# Mutating a nanobody against an AlpA family transcriptional regulator

The target is an AlpA family transcriptional regulator from Pseudomonadota.

Target sequence: MTRPSDFRFVRLAEVCRTAGLSRSQIYRLEAAGQFPKRVKLGQSASAWIESEVLQWCADRIAASREVAA

Starting nanobody, numbered sequentially along its chain: QLQLVESGGGLVQPGGSLRLSCEASGFTLSTAHSGWYRQAPGKQRELVAFIISSGSTLYADSVKGRFTISRDNAKNTVYLQMNSLRPEDTAIYYCATRVRDSGGKYGYDDYWGKGTPVTVSS

Folding the sequences together gives this model.
């Protein structure tokens, strides 16, 4: 029996590590629509969908290589 | 107008079942992320179940094995099947949907329904 278990919520500290960005940079990019938006988990708790953060990272690498070309 | 309308709430005995529905109008759920949240009196709103556009799901530990979230794209509706209900499941249940905004690659708009009350009386 296969479970749907392949997406995770990731909190700010892990997002900073994964994206290589500071908290301030993540918040600024999110507010500008240039980083994945948080999902509310509760009134005072939020997280990102991990696959969206990873896709953002892949997009950034791709954009960097296009400029270098 | 973009709208989410919940239905299916009510009064049920412990151990009973309810199926909540959330019908979307003005946008398509098949490319959206959707979730059910609940808020009991005097408590903070909490995530109950979440389904992303690909169909993968996630549940709060307190409901895992008892609740099932699903989406019917043809009816533009998200469901929450609630089985083995307990008094602590008593809350107002809200549907929420995250839809891409038109202005950004990573921008999303969040929409919330007005809620449907569920009471599980012991």
């Amino acid at each position: 029996m296969t479970r749907p278990s392949d997406f995770r919520f990731v909190r700010l500290a892990e997002v900073c590590r994964t994206a290589g960005l500071s908290r301030s940079q993540i918040y600024r990019l999110e507010a500008a629509g240039q980083f994945p938006k948080r999902v509310k988990l509760g009134q005072s708790a939020s997280a990102w969908i991990e696959s969206e953060v990873l896709q953002w990272c892949a997009d950034r690498i791709a954009a960097s290589r296009e400029v270098a070309a | 107008q973009l709208q989410l309308v919940e239905s299916g709430g009510g009064l049920v005995q412990p151990g009973g079942s309810l199926r909540l529905s959330c019908e979307a109008s003005g946008f398509t759920l098949s490319t959206a992320h959707s979730g059910w949240y609940r808020q009991a009196p005097g408590k903070q709103r909490e995530l109950v179940a979440f389904i992303i556009s690909s169909g993968s799901t996630l549940y709060a530990d307190s409901v895992k094995g008892r609740f099932t979230i699903s989406r019917d794209n043809a009816k533009n509706t998200v469901y929450l099947q609630m089985n083995s209900l307990r008094p602590e499941d008593t809350a107002i249940y809200y549907c929420a949907t995250r839809v891409r905004d038109s202005g950004g690659k990573y921008g999303y708009d969040d929409y919330w329904g007005k809620g449907t009350p569920v009471t599980v009386s012991s």

Every structure here, and every gain, loss or tie in binding, is computed rather than measured.

## His33Leu and Ile52Phe

Against the starting nanobody, our first working design, His33Leu with Ile52Phe likely loses on predicted binding. The binder's His33, in CDR1, rests against target Ile49 and hydrogen-bonds to target Glu52, while its Ile52, in CDR2, touches target Phe7. Leucine cannot make that hydrogen bond, and phenylalanine may crowd its neighbours. The candidate has no reliable modelled placement, however, and neither mutation can be blamed alone.

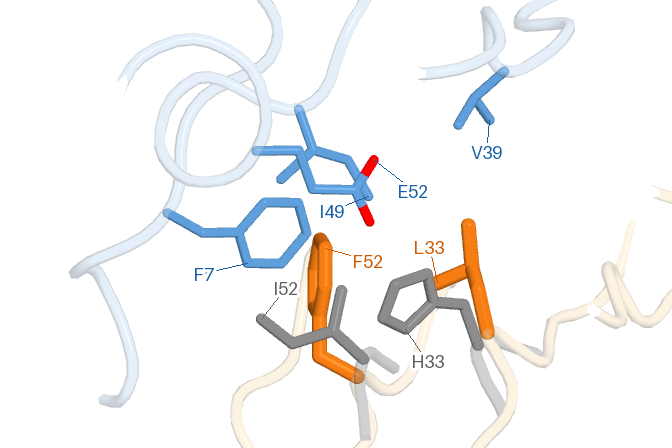
His33Leu and Ile52Phe are laid onto the earlier design's pose, with old side chains gray, new ones orange, and target Phe7, Val39, Ile49 and Glu52 blue. Here and below, any dashes link polar atoms that lie close in one sampled model; the text goes by what most predictions agree on, which may be fewer bonds.

## Thr57Leu

The complex with the binder bearing Thr57Leu is predicted to be looser than with the working design. Thr57, in CDR2, only grazes target Pro4 and Phe7. Such light contact does not explain the loss, and the leucine candidate cannot be positioned with confidence.

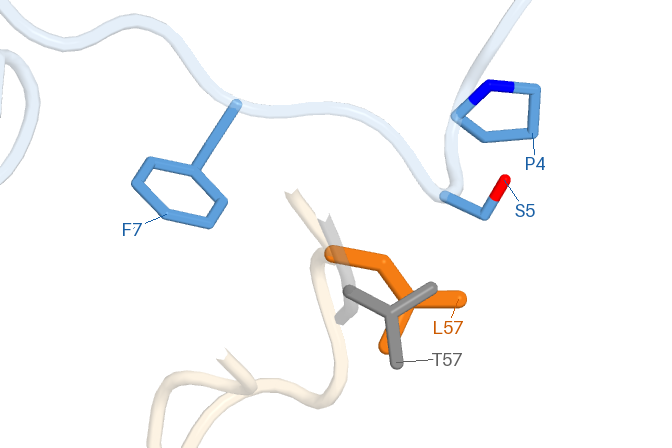
Thr57Leu is shown near target Pro4, Ser5 and Phe7.

## Arg98Tyr

Arg98Tyr is predicted to make a better binder than the working design. In CDR3, Arg98 hydrogen-bonds to the backbone of target Lys37 and Arg38 and lies against Lys37 and Val39. Tyrosine keeps the Val39 contact and bonds to the backbone of target Lys40 instead, while binder Asp110 gains a salt bridge to that lysine. This stretch of the target is rich in positive charge, so a large neutral side chain plausibly suits it better than arginine. The mutation joins the working design.

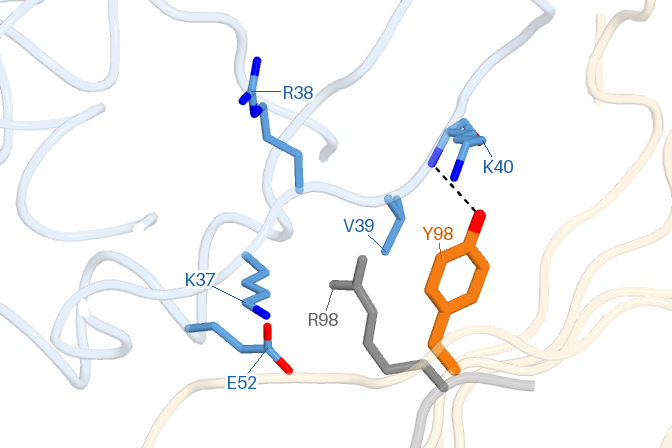
Arg98Tyr is shown with target Lys37, Arg38, Val39, Lys40 and Glu52.

## Tyr106Ala

Against the working design, Tyr106Ala is expected to lose on binding. This CDR3 tyrosine nestles against target Gln34, Phe35, Pro36 and Trp56 and hydrogen-bonds to target Asp59. Alanine gives all of that up and merely brushes target Gly33. A methyl group is probably too small to cover this largely nonpolar patch, so Tyr106 stays.

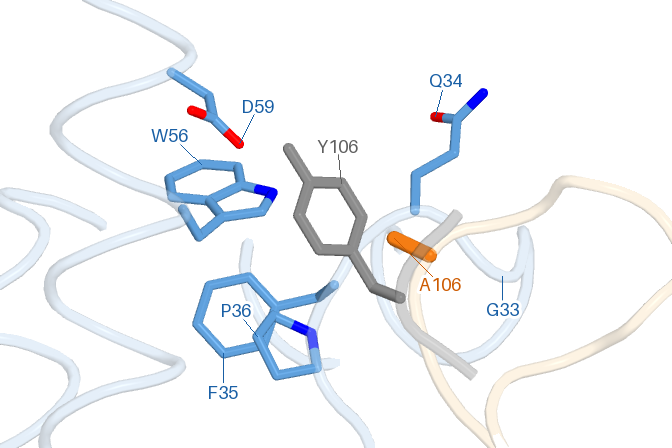
Tyr106Ala is shown with target Gly33, Gln34, Phe35, Pro36, Trp56 and Asp59.

## Tyr98Gly

With Tyr98Gly, the modelled complex is far looser than with the working design. Glycine has no side chain to replace the tyrosine's packing against target Val39 or its hydrogen bond to the target's Lys40 backbone. It may also make CDR3 more flexible and costlier to hold in place. Both explanations are inferences, since no dependable bound structure emerges for this candidate.

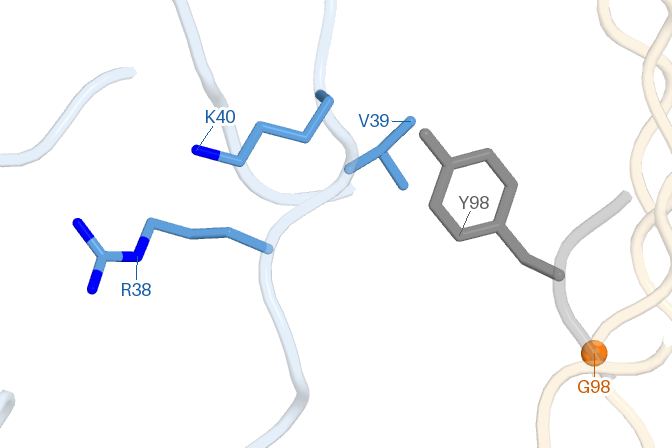
Tyr98Gly is shown beside target Arg38, Val39 and Lys40.

## Tyr98Glu and Lys105Tyr

Together, Tyr98Glu and Lys105Tyr are predicted to leave a poorer binder than the working design. Glu98 still touches target Val39, but the hydrogen bond to target Lys40 disappears. So do binder Asp110's salt bridge to that lysine and binder Ser56's contact with target Asp6.

Further along CDR3, Lys105 only skims target Gly33 and Asp59, whereas Tyr105 hydrogen-bonds to Asp59. That new bond apparently fails to offset the losses, although the two mutations' effects cannot be separated here. Neither is kept.

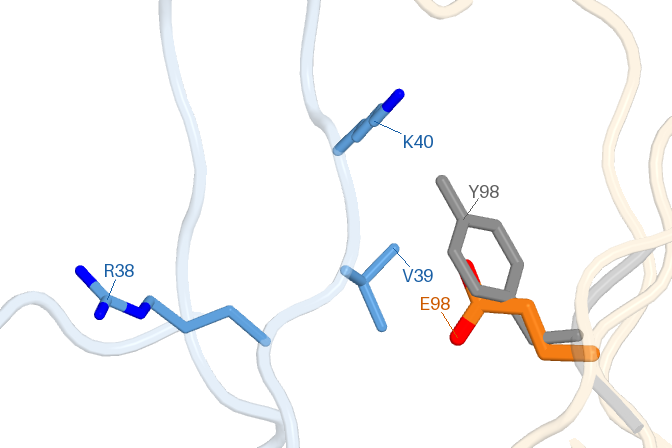
Tyr98Glu is shown beside target Arg38, Val39 and Lys40.

## Leu58Trp

Against the working design, Leu58Trp likely wins on predicted binding. Both side chains at this CDR2 position lie against target Phe7 and Phe9, but tryptophan offers those rings a broader, aromatic surface. Next door, binder Thr57 gains backbone-to-backbone hydrogen bonds with target Ser5 and Phe7. The larger ring may therefore help settle the target's N-terminal segment along CDR2, showing why it pays to look beyond the mutated residue. Trp58 is carried forward with Tyr98.

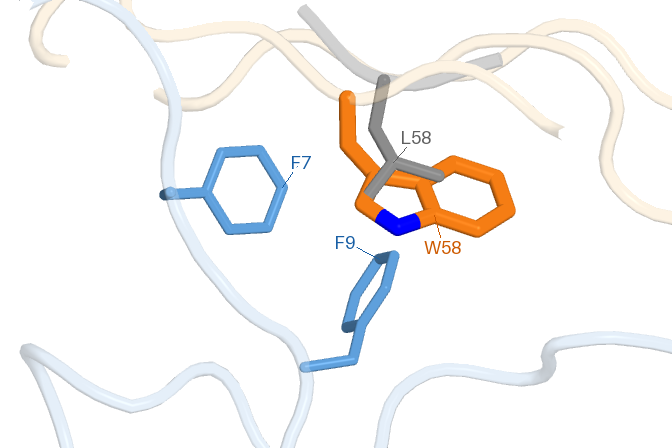
Leu58Trp is shown with target Phe7 and Phe9.

## Tyr98Met and Tyr106Trp

The binder bearing Tyr98Met and Tyr106Trp is expected to form a tighter complex than the working design does. Met98 gives up the hydrogen bond to target Lys40 but lies along both Lys37 and Val39. Trp106 loses the bond to target Asp59, retains the contacts with Gln34, Phe35, Pro36 and Trp56, and extends to Glu52 and Gln55 on the target's helix.

Elsewhere, binder Thr57 trades its backbone bond with target Ser5 for hydrogen bonds to Asp6. Binder Arg45 loses a backbone bond to target Gln43, and binder Ser56 leaves target Phe7. Broader packing plausibly outweighs the lost bonds, but the credit belongs to the pair. Both enter the working design.

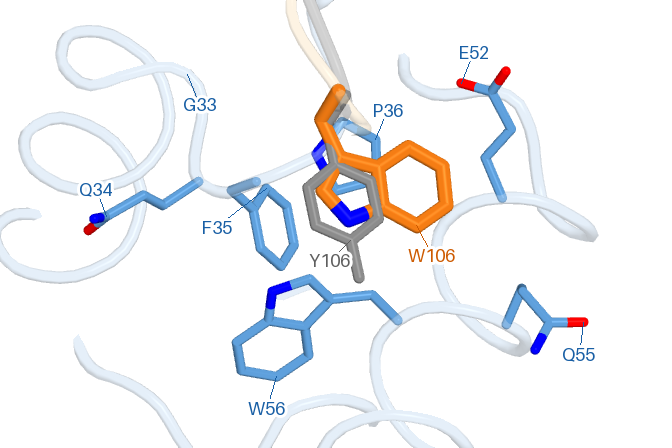
Tyr106Trp is shown with target Gln34, Phe35, Pro36, Glu52, Gln55 and Trp56.

## Met98Glu

Met98Glu is predicted to yield a poorer binder than the working design. Methionine's packing against target Lys37 and Val39 dwindles to a faint touch on Arg38 and Val39, although binder Trp106 gains a backbone bond with target Gly33. Glutamate might seem a natural partner for this basic stretch, yet it forms no salt bridge. The position appears to need nonpolar contact more than an opposite charge, and Met98 remains.

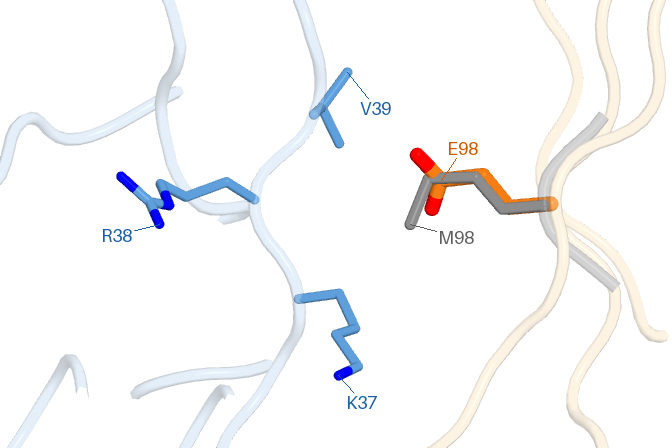
Met98Glu is shown beside target Lys37, Arg38 and Val39.

## Lys105Glu

Against the working design, Lys105Glu loses heavily on computed binding. By this stage, binder Lys105 forms a salt bridge with target Asp59. Reversing its charge would put two acidic side chains together, and their repulsion may explain why the nanobody adopts a different pose. In that arrangement, Glu105 makes only glancing contact with target Gly20 and Gln25.

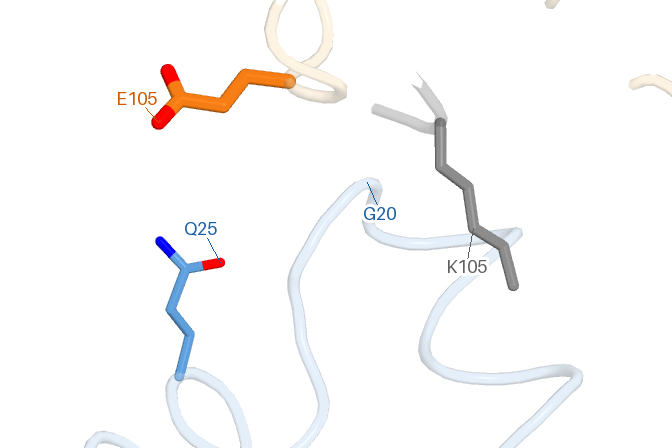
Lys105Glu is shown near target Gly20 and Gln25, with the old binder laid onto the new pose.

## His33Leu and Trp58Leu

With His33Leu and Trp58Leu, the predicted complex is far looser than with the working design. The nanobody again sits differently. Its residue 33 leaves target Ile49 and Glu52 for Cys57, and its residue 58 leaves target Phe7 and Phe9 for Leu54 and Gln55. Reversing the favorable Leu58Trp probably accounts for some of the decline, and losing histidine's hydrogen bond may add to it, but their shares are unknown.

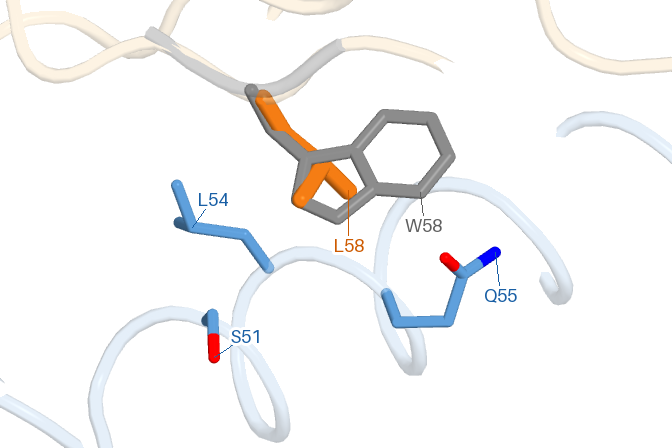
Trp58Leu is shown near target Ser51, Leu54 and Gln55, with the old binder laid onto the new pose.

## Phe50Arg and Trp58Leu

Phe50Arg with Trp58Leu is predicted to leave a far poorer binder than the working design. Both original CDR2 rings press against target Phe7 and Phe9, with Phe50 also reaching target Val39 and Trp58 reaching target Ser5. The pair brings a charge into this hydrophobic cluster while shrinking its largest ring, which would plausibly disrupt it. No trustworthy pose is available to check that reading.

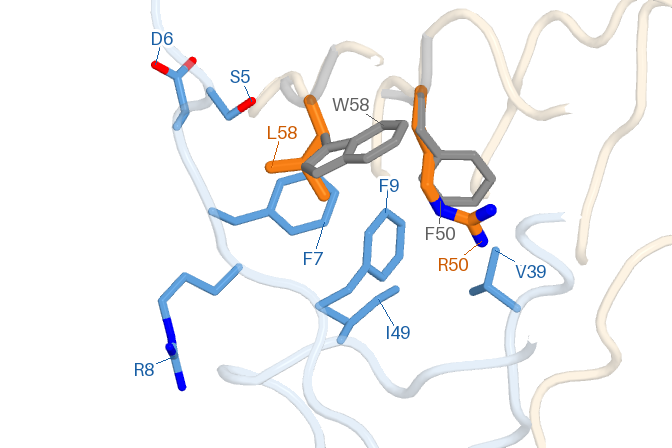
Phe50Arg and Trp58Leu are laid onto the earlier design's pose, near target Ser5, Phe7, Phe9, Val39 and Ile49.

## Ile52Val

Against the working design, Ile52Val is expected to lose on binding. Valine touches the same target residues as isoleucine, Phe7 and Ile49, so the contacts alone do not explain the result. Being one carbon smaller, it may fill the space between them less completely. Ile52 is retained.

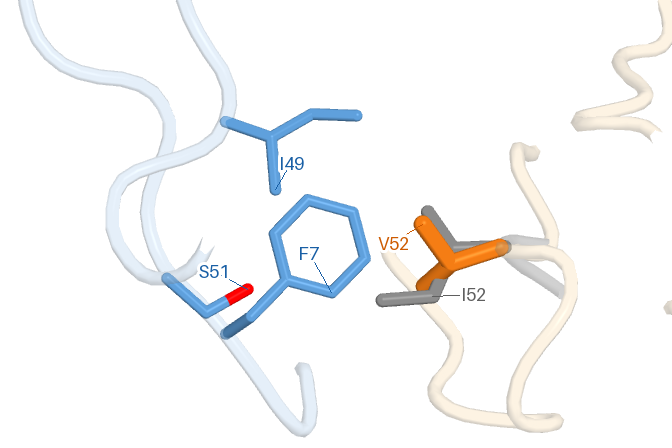
Ile52Val is shown with target Phe7, Ile49 and Ser51.

## Thr57Tyr

The modelled complex bearing Thr57Tyr is about as tight as that of the working design. Thr57 hydrogen-bonds to target Asp6 through both backbone and side chain. Tyrosine instead pairs its backbone with target Ser5 and Phe7 and leans on Ser5. Binder Ser56 regains contact with target Phe7, while binder Tyr59 loses a hydrogen bond to target Ser5. These exchanges seem to cancel, and the working design keeps threonine.

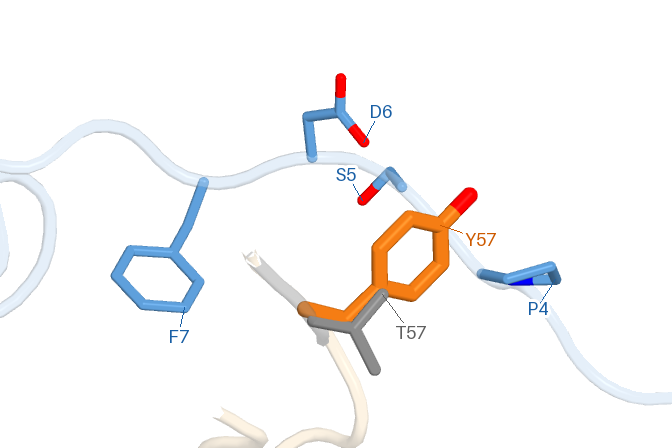
Thr57Tyr is shown alongside target Pro4, Ser5, Asp6 and Phe7.

## Phe50His

Phe50His is predicted to make a far poorer binder than the working design. Histidine keeps phenylalanine's contacts with target Phe7, Phe9 and Val39, and binder Trp106 even adds a backbone bond to target Gly33. The explanation may lie in chemistry that contacts do not capture: histidine's smaller, polar ring must shed water to sit among side chains that offer it no good hydrogen-bond partner.

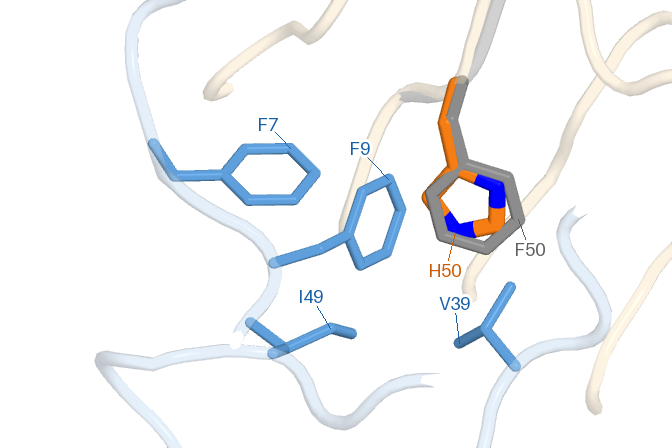
Phe50His is shown with target Phe7, Phe9, Val39 and Ile49.

## Trp106Asp

Against the working design, Trp106Asp loses by a wide margin on predicted binding. Tryptophan spans the target's Gln34 to Pro36 loop and its helical Glu52, Gln55 and Trp56, whereas aspartate scarcely reaches target Lys37. In CDR2, binder Thr57 and Tyr59 lose backbone hydrogen bonds to target Asp6 and Ser5, respectively, although binder Ser56 gains contacts with target Ser5 and Phe7. As with alanine, a small side chain seems unable to replace the ring, and Trp106 stays.

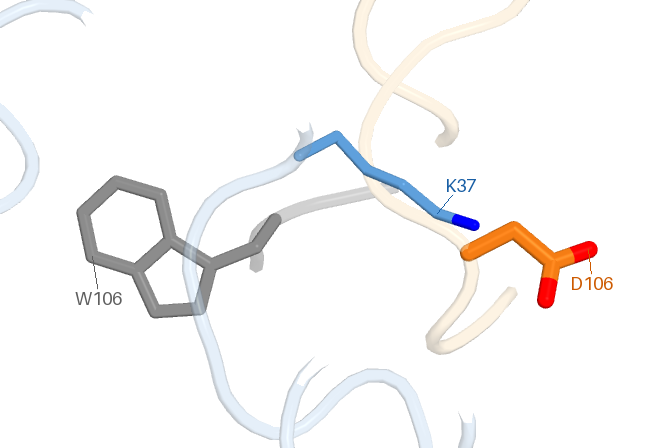
Trp106Asp is shown near target Lys37, with the old binder laid onto the new pose.

## The final design: Leu58Trp, Arg98Met and Tyr106Trp

The best design overall carries these three mutations and is predicted to bind far better than the starting nanobody. Confidence in its modelled interface is moderate.

Final sequence: QLQLVESGGGLVQPGGSLRLSCEASGFTLSTAHSGWYRQAPGKQRELVAFIISSGSTWYADSVKGRFTISRDNAKNTVYLQMNSLRPEDTAIYYCATMVRDSGGKWGYDDYWGKGTPVTVSS

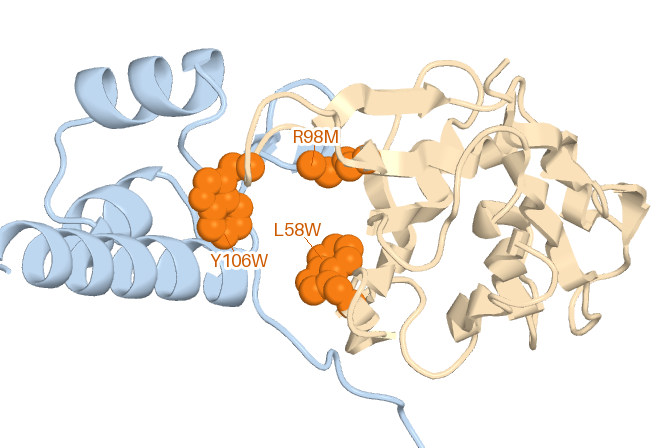
The whole final complex shows the target in pale blue and the binder in pale orange, with the Leu58Trp, Arg98Met and Tyr106Trp side chains as orange spheres.

## What this target wants from a binder

The predictions favor large hydrophobic side chains in CDR2, facing the target's Phe7 and Phe9 patch: phenylalanine at binder position 50, isoleucine at 52 and tryptophan at 58. Binder position 57 accepts threonine or tyrosine, both making backbone hydrogen bonds, but fares worse with leucine.

In CDR3, they favor a sizeable neutral residue at 98, methionine or tyrosine, against target Val39. Position 106 calls for a large aromatic ring beside target Pro36 and Trp56, and the best combination tried is Met98 with Trp106. Binder Lys105 is worth keeping opposite target Asp59. So is binder His33 opposite target Glu52, though the evidence there comes only from paired mutations.

The predictions argue against acidic residues at binder positions 98, 105 and 106, a polar side chain at 50, trimming 52 or 58, and stripping 98 or 106 down to glycine or alanine, respectively.